Reading a minibinder's interface with a DUF469 protein

The target was a DUF469 domain-containing protein from the PVC group of bacteria, possibly a single domain of it.

Target sequence: MKKRLRKKLHRVEFAVRGVSVRASFTRHLDSTEFDRFTDGFIEEAIEARALWFGGGGHPAKGWEGVIEPRTGDTTIRQEDLEWVRAWLRERTEVDSFEISEPWDLWYGKNPFDEEPQPEA

Starting binder, 87 residues: MMTLKEFFEELRKLAEEFGVKPLEISPRYLEFEMEYGGLRIIIEANIDESSLRKALPLILQVFKQAKKKLKEGEPEYFHVGKPSKRR

The predicted pose of the binder on its target:
Amino acid sequence: MKKRLRKKLHRVEFAVRGVSVRASFTRHLDSTEFDRFTDGFIEEAIEARALWFGGGGHPAKGWEGVIEPRTGDTTIRQEDLEWVRAWLRERTEVDSFEISEPWDLWYGKNPFDEEPQPEA
Amino acid sequence: MMTLKEFFEELRKLAEEFGVKPLEISPRYLEFEMEYGGLRIIIEANIDESSLRKALPLILQVFKQAKKKLKEGEPEYFHVGKPSKRR
């Protein structure tokens, strides 16, 4: 009964604590370059670590979204975050990127939405 | 486990909240259009119970991002879930 309610309300062991990611490009990517970046990020930075991603971008601006932990985890492991950072760091088309502190994807506020960009 | 029926009920609630209209549903993905600008959002989710529960918080966040981006400019592409689609 108590467990079933926690599951229905996405609390405690059923909460999902993800991180936000945002990256800017050094230039206006053409459609092929943007597709390659998108596929590479999702396949090599995210799914290679059994993570999930939701988000998008614009070839002239950048890429942003939210990363979900592995099934069974309530938060993202530090080694998975380092894998994503390393992948982004190796992209010549990426000018800069930021990964947020963990936050609750159901009930929390996205740290990147509330505060001006210069704050970071 | 979340059933397919429960998933679509929750998805319907989110879509109504954000003014999103479904354009296409296939065994591998859902495609949605935002009411405010014709923005297309492609959501790829495995149709099995464990994957459905993981997809909903991402869909929620993608809808929030798309709404914000419509105010700031025109985002070109949004994706949720599995890769290997070029949309």

The target's site centred on a glycine-rich strand running from Trp52 to Gly56. It was flanked by acidic helical residues, including Asp35 and Glu43, and by a loop carrying Leu105 and Trp106. The starting binder paired its fourth strand with the glycine-rich one and laid its second helix alongside, reaching that loop.

All structures and statements about binding here came from computation, not experiment. Each candidate carried swaps in the binder and was compared with the reference, the best design up to that point, whose sequence it otherwise shared.

1. L58F sharply reduced predicted binding. The binder's helical Leu58 had nestled against target Trp52, Phe53, Gly54 and Glu68, whereas the phenylalanine version could not be placed reliably on the target. A rigid ring probably fitted that space poorly.

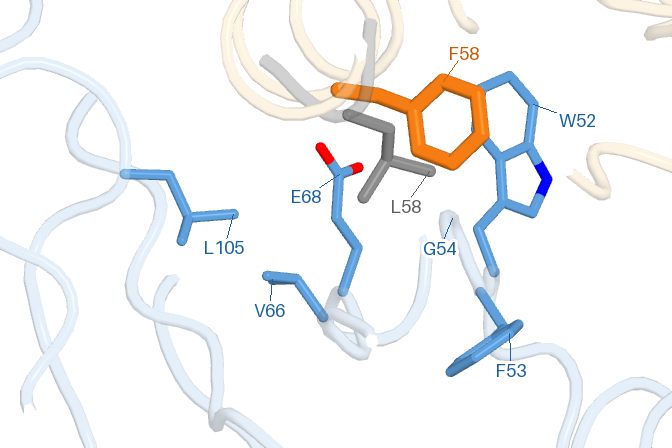
L58F near target Trp52, Phe53, Gly54 and Glu68, with the old side chain gray, the new one orange and target residues blue. Here and below, any dashes link polar atoms that lie close in one sampled model; a bond that most other predictions lack is treated as absent in the text.

2. With M1D/G73Y/F78H/P83N, predicted binding was greatly reduced, and no dependable complex emerged. Binder positions 1 and 73 had made little or no contact, but Phe78 had covered target Gly55, and Pro83 had touched target Ile42 and Glu47. Making those two more polar may have cost packing.

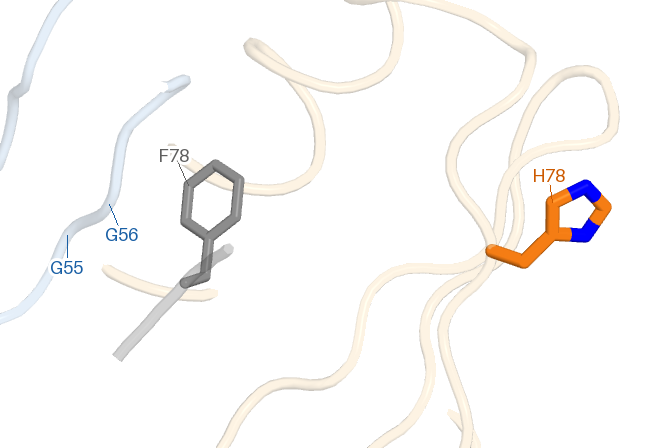
F78H, overlaid on the earlier pose, beside target Gly55 and Gly56.

3. R53K/Q61M/Q65K/S84H also reduced predicted binding steeply, leaving the pose uncertain. Only Gln61 had been firmly engaged, lying against target Val66 and Trp103 and hydrogen bonding to the Leu105 backbone. Methionine's side chain cannot replace that bond, making it one suspect among four.

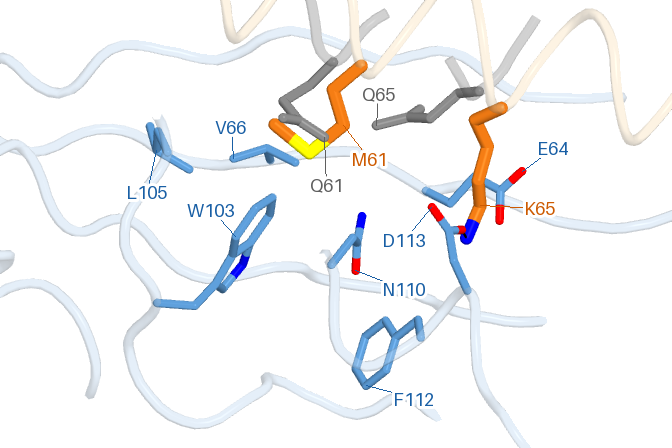
Q61M and Q65K near target Glu64, Val66, Trp103 and Leu105.

4. Predicted binding was reduced by L56K. Like leucine, the new helical lysine leaned on target Trp106, and small contacts were even gained elsewhere. The contacts did not explain the loss, though a flexible, charged chain may cover an indole ring less well.

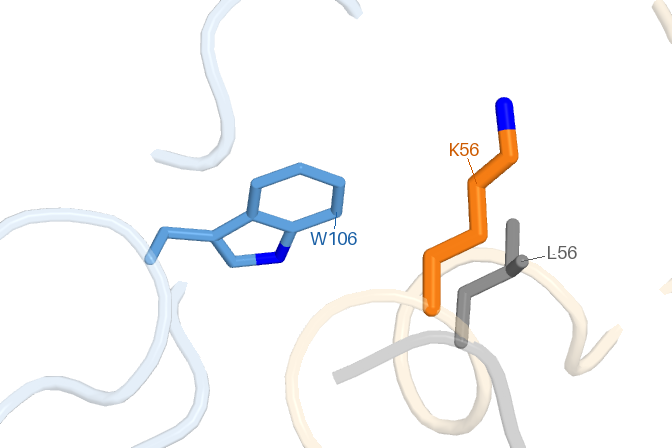
L56K beside target Trp106.

5. S51Y/E76G/Y77K/P83K improved predicted binding. Binder position 77 traded packing on target Phe34 for a salt bridge with Asp35, keeping its backbone bond to Gly57. Lys83 lay along target Asp39 and Glu43 and made a backbone hydrogen bond to Glu47, replacing proline's packing on Ile42 and Glu47. Tyr51 kept serine's contact with target Trp52, Gly76 remained marginal, and binder Lys69 lost its bridge to target Glu64. Added positive charge plausibly suited the acidic surface, but no swap was isolated. All four entered the reference.

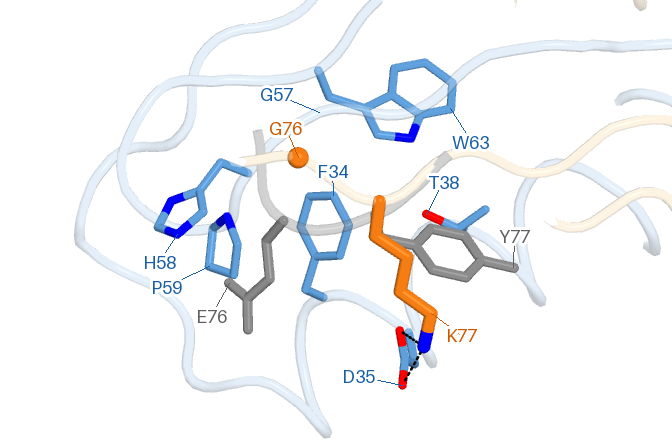
Y77K and E76G near target Phe34, Asp35, Gly57 and His58.

6. L58V/Q65Y brought a large reduction in predicted binding. The shorter valine still reached target Gly54 and Glu68 but lost leucine's contacts with Trp52, Phe53 and Val66. Tyr65, replacing a loosely engaged glutamine, met target Gly65 and Val66 and hydrogen bonded to Asn110. Those gains apparently could not offset an underfilled space at binder position 58.

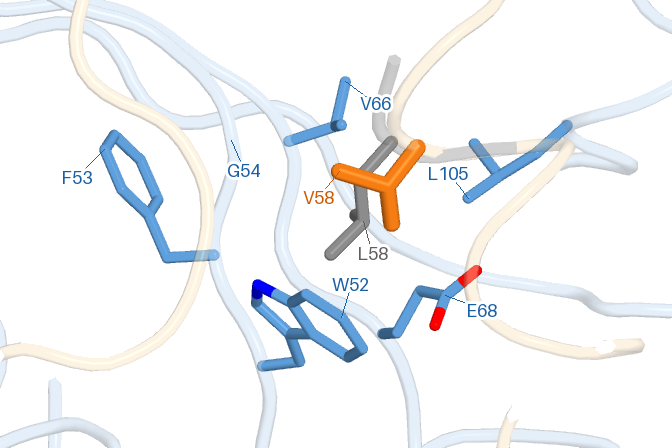
L58V among target Trp52, Phe53, Gly54, Val66 and Glu68.

7. P57I reduced predicted binding. The helical proline had rested on target Val16, Leu105 and Trp106; isoleucine kept the last two and exchanged Val16 for Glu68. Proline's compact ring may have fitted better or helped shape the helix.

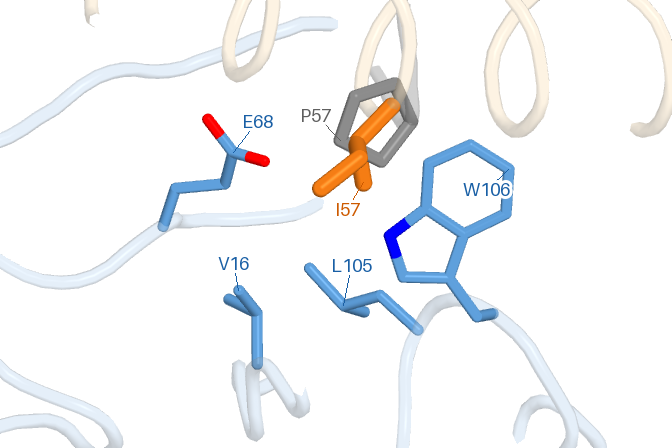
P57I near target Val16, Glu68, Leu105 and Trp106.

8. For L56G/P57R/G76L/V80Y, predicted binding was heavily reduced, with no trustworthy pose. The first two swaps replaced nonpolar side chains that had contacted target Trp106, and glycine tends to weaken helices. The others added bulk to lightly engaged strand positions. Any could have contributed.

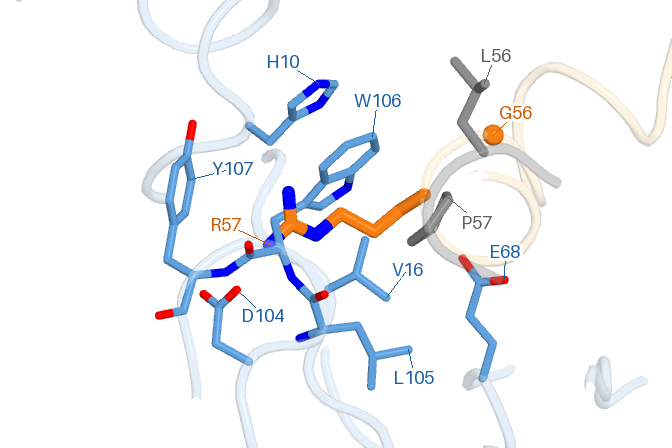
P57R and L56G, overlaid on the earlier pose, near target Val16, Leu105 and Trp106.

9. L58Y/Q65D reduced predicted binding severely, and the binder's placement became unreliable. As in candidate 1, a ring replaced the leucine beside target Trp52 and Phe53, again suggesting a poor fit. The new aspartate might also have been repelled by target Glu64, which glutamine had only grazed.

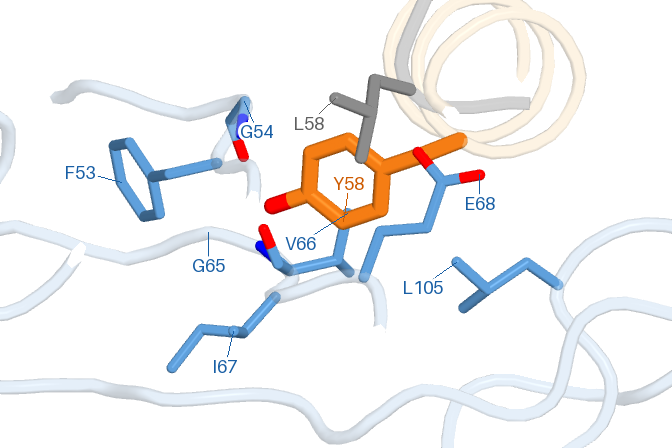
L58Y, overlaid on the earlier pose, near target Phe53, Gly54, Val66 and Glu68.

10. F78E alone greatly reduced predicted binding and left no credible complex. The binder's Phe78 had lain over target Gly55 and Gly56. Glycines leave the backbone exposed, offering a flat surface that probably suited a nonpolar ring far better than a carboxylate.

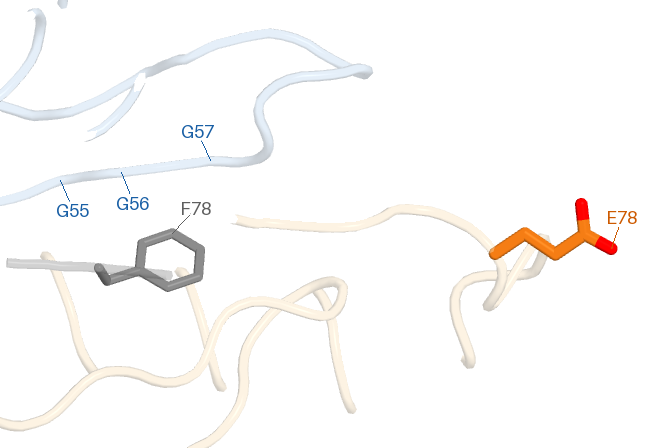
F78E, overlaid on the earlier pose, beside target Gly55, Gly56 and Gly57.

11. Under P57Y/K82E, predicted binding was strongly reduced. Tyrosine retained only target Trp106 of proline's three partners, and binder Leu56 lost that tryptophan. Glu82 merely brushed target Glu47 and Trp52, against which lysine had packed. Both bulk and charge repulsion were plausible causes.

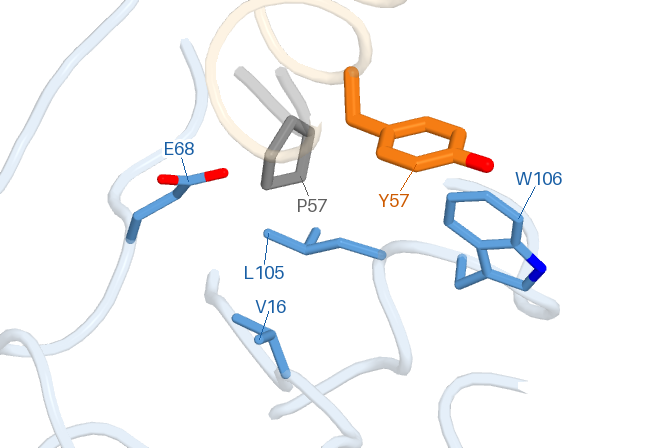
P57Y near target Val16, Leu105 and Trp106.

12. E74V/K77R improved predicted binding by a wide margin. The loop valine settled against target Lys61, which glutamate had scarcely reached. Arginine preserved lysine's salt bridge with target Asp35 and backbone bond to Gly57, perhaps with better geometry from its guanidinium group. The credit could not be divided, and both swaps were carried forward.

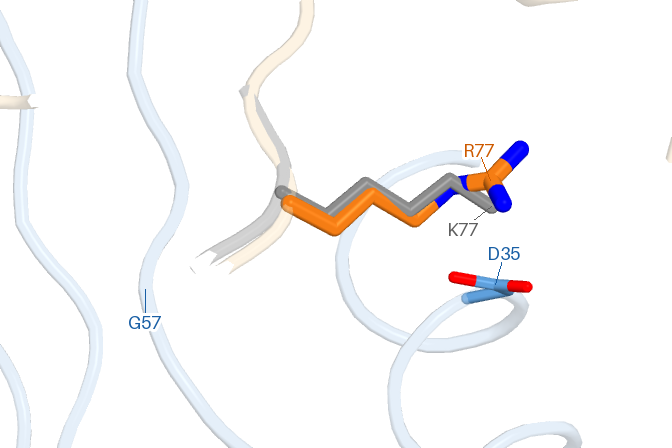
K77R beside target Asp35 and Gly57.

13. K69F/R77S reduced predicted binding. Phenylalanine, replacing a nearly idle helical lysine, found target Gly57 and Lys61, and binder Glu72 gained a bridge to that lysine. Serine kept the backbone bond to target Gly57 but lacked arginine's salt bridge with Asp35, a loss that likely outweighed the gains.

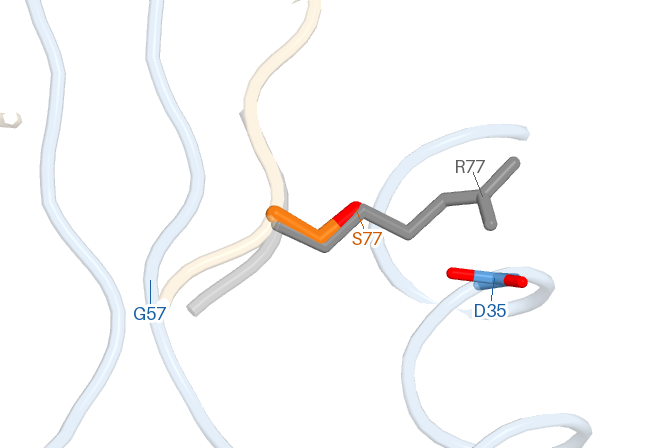
R77S beside target Asp35 and Gly57.

14. Predicted binding was much reduced with R53Q/L56A, and the pose could not be trusted. The binder's Arg53 had only skimmed target Lys7 and His10, while Leu56 had covered Trp106. Shrinking that leucine seemed the likelier cause, although it was not tested alone.

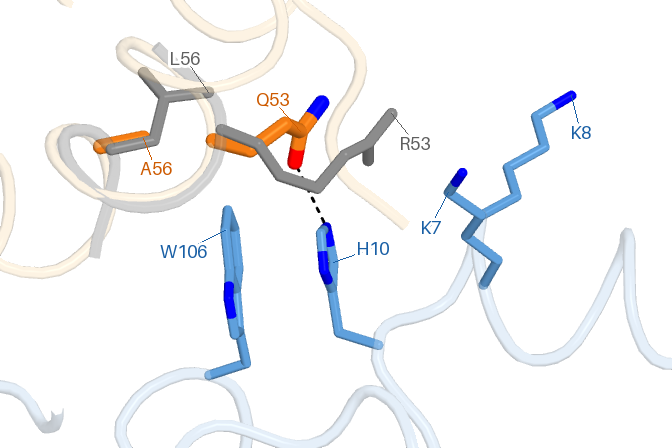
R53Q and L56A near target Lys7, His10 and Trp106.

15. Y51F caused a large reduction in predicted binding. Both rings packed against target Trp52, but in the current reference tyrosine also hydrogen bonded to target Glu68. Since the swap removed only a hydroxyl, that bond appeared to be an important anchor for this binder loop.

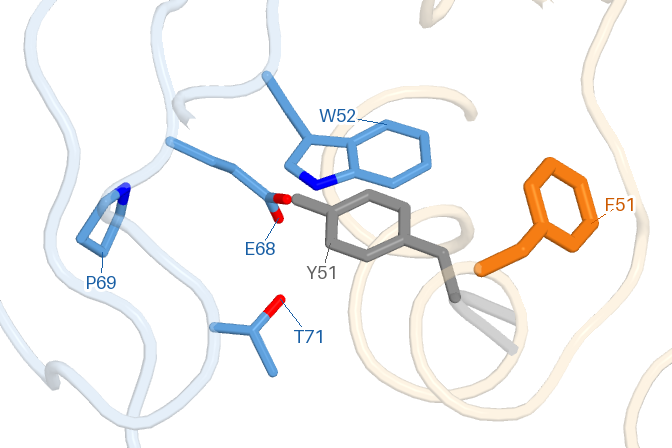
Y51F near target Trp52 and Glu68.

16. K69R/P75M/R77N/K82I sharply reduced predicted binding. Arg69 gained contacts with target Lys61 and Glu64, while position 75 stayed peripheral. However, Asn77 lacked arginine's links to target Asp35 and Gly57, and Ile82 lacked lysine's contact with Trp52. Binder Phe78 and His79 also lost target Gly55, including a backbone bond, suggesting that the paired strands had partly separated.

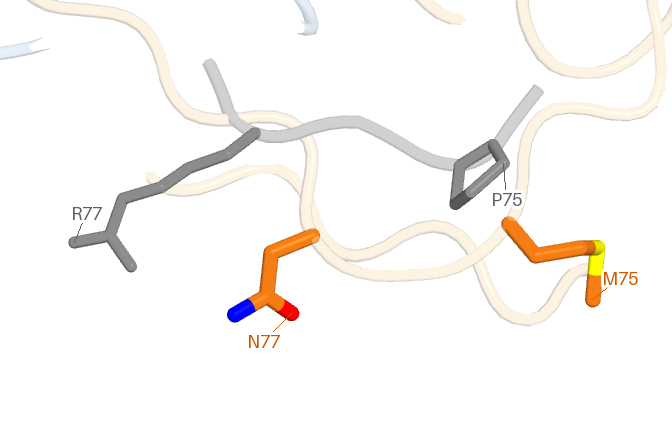
R77N and P75M, with the old binder overlaid on the new pose and no target residue close enough to draw.

17. H79M left predicted binding essentially unchanged. Methionine kept histidine's packing on target Ile42 and backbone bond to Gly55, and added a contact with Trp63. This strand position seemed to tolerate either side chain, and the reference kept histidine.

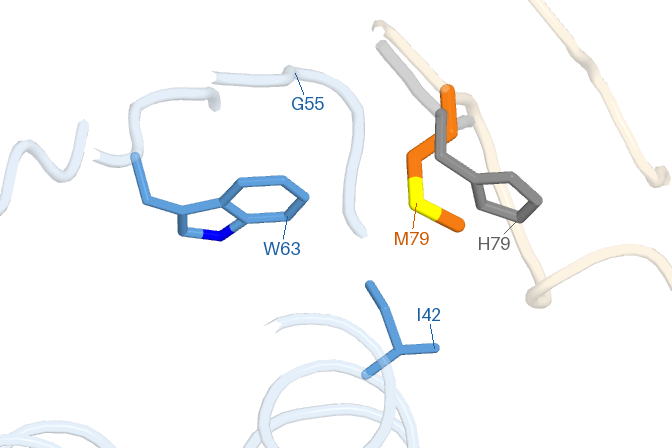
H79M near target Ile42, Gly55 and Trp63.

18. Q65I improved predicted binding. Glutamine had hovered over the glycine-rich surface, whereas isoleucine packed against target Glu64 and Gly65. Binder Gln61 and Val80 also gained packing on target Leu105 and Gly54, respectively. A nonpolar side chain probably seated the helix more snugly, and this candidate became the reference.

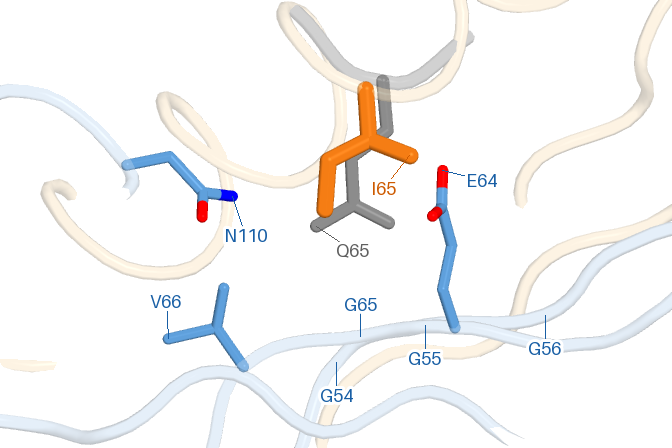
Q65I near target Gly55, Glu64, Gly65 and Val66.

19. With P57I/K82P, predicted binding was greatly reduced. Isoleucine added target Glu68 to proline's contacts with Leu105 and Trp106, and Pro82 added Glu47 to lysine's contact with Trp52. Yet binder Tyr51 lost its hydrogen bond to target Glu68, Lys54 its bond to the Arg70 backbone, and Leu56 its hold on Trp106. These losses apparently outweighed the new contacts, including two salt bridges.

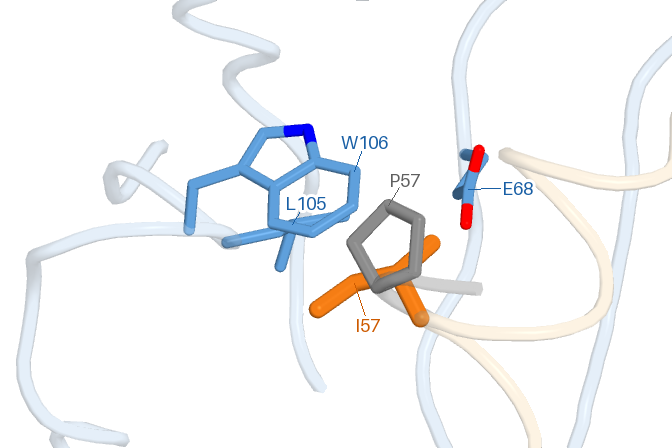
P57I near target Glu68, Leu105 and Trp106.

Candidate 18 was the best overall, with a confidently modelled interface and predicted binding greatly improved over the start. It carried S51Y/Q65I/E74V/E76G/Y77R/P83K.

Final binder: MMTLKEFFEELRKLAEEFGVKPLEISPRYLEFEMEYGGLRIIIEANIDESYLRKALPLILQVFKIAKKKLKEGVPGRFHVGKKSKRR

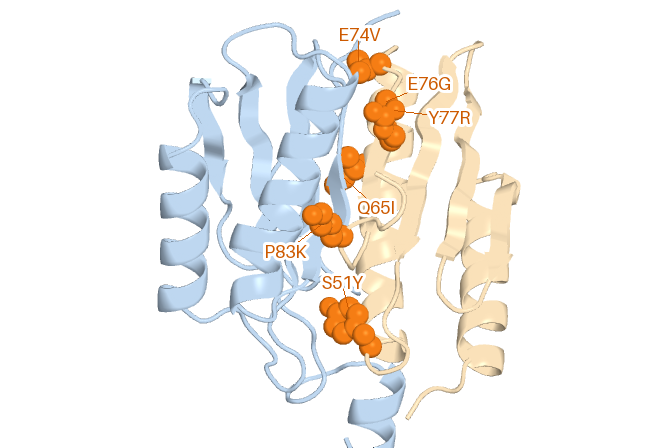
The final complex, with the target pale blue, the binder pale orange and side chains differing from the start as orange spheres.

The predictions favored a binder that covered the target's glycine-rich surface with well-fitted nonpolar side chains. In the binder's helix, that meant leucine at 58, where larger and smaller replacements fared badly, isoleucine at 65, and Leu56 and Pro57 against target Trp106. On the binder's strand it meant Phe78 over target Gly55 and Gly56, with backbone bonds from positions 77, 79 and 81 intact. Position 79 accepted histidine or methionine.

Around that core, the predictions favored specific polar partners, most clearly the hydroxyl of binder Tyr51 for target Glu68. Binder Arg77 facing target Asp35, Lys83 facing Glu43, Val74 against Lys61 and Gln61 bonded to the Leu105 backbone also belonged to the preferred interface, though their evidence came from grouped swaps. The things to avoid were charge at binder positions 56 and 78, rings at 58, bulkier replacements for Pro57, and new contacts gained at the expense of strand pairing or the Tyr51 hydrogen bond.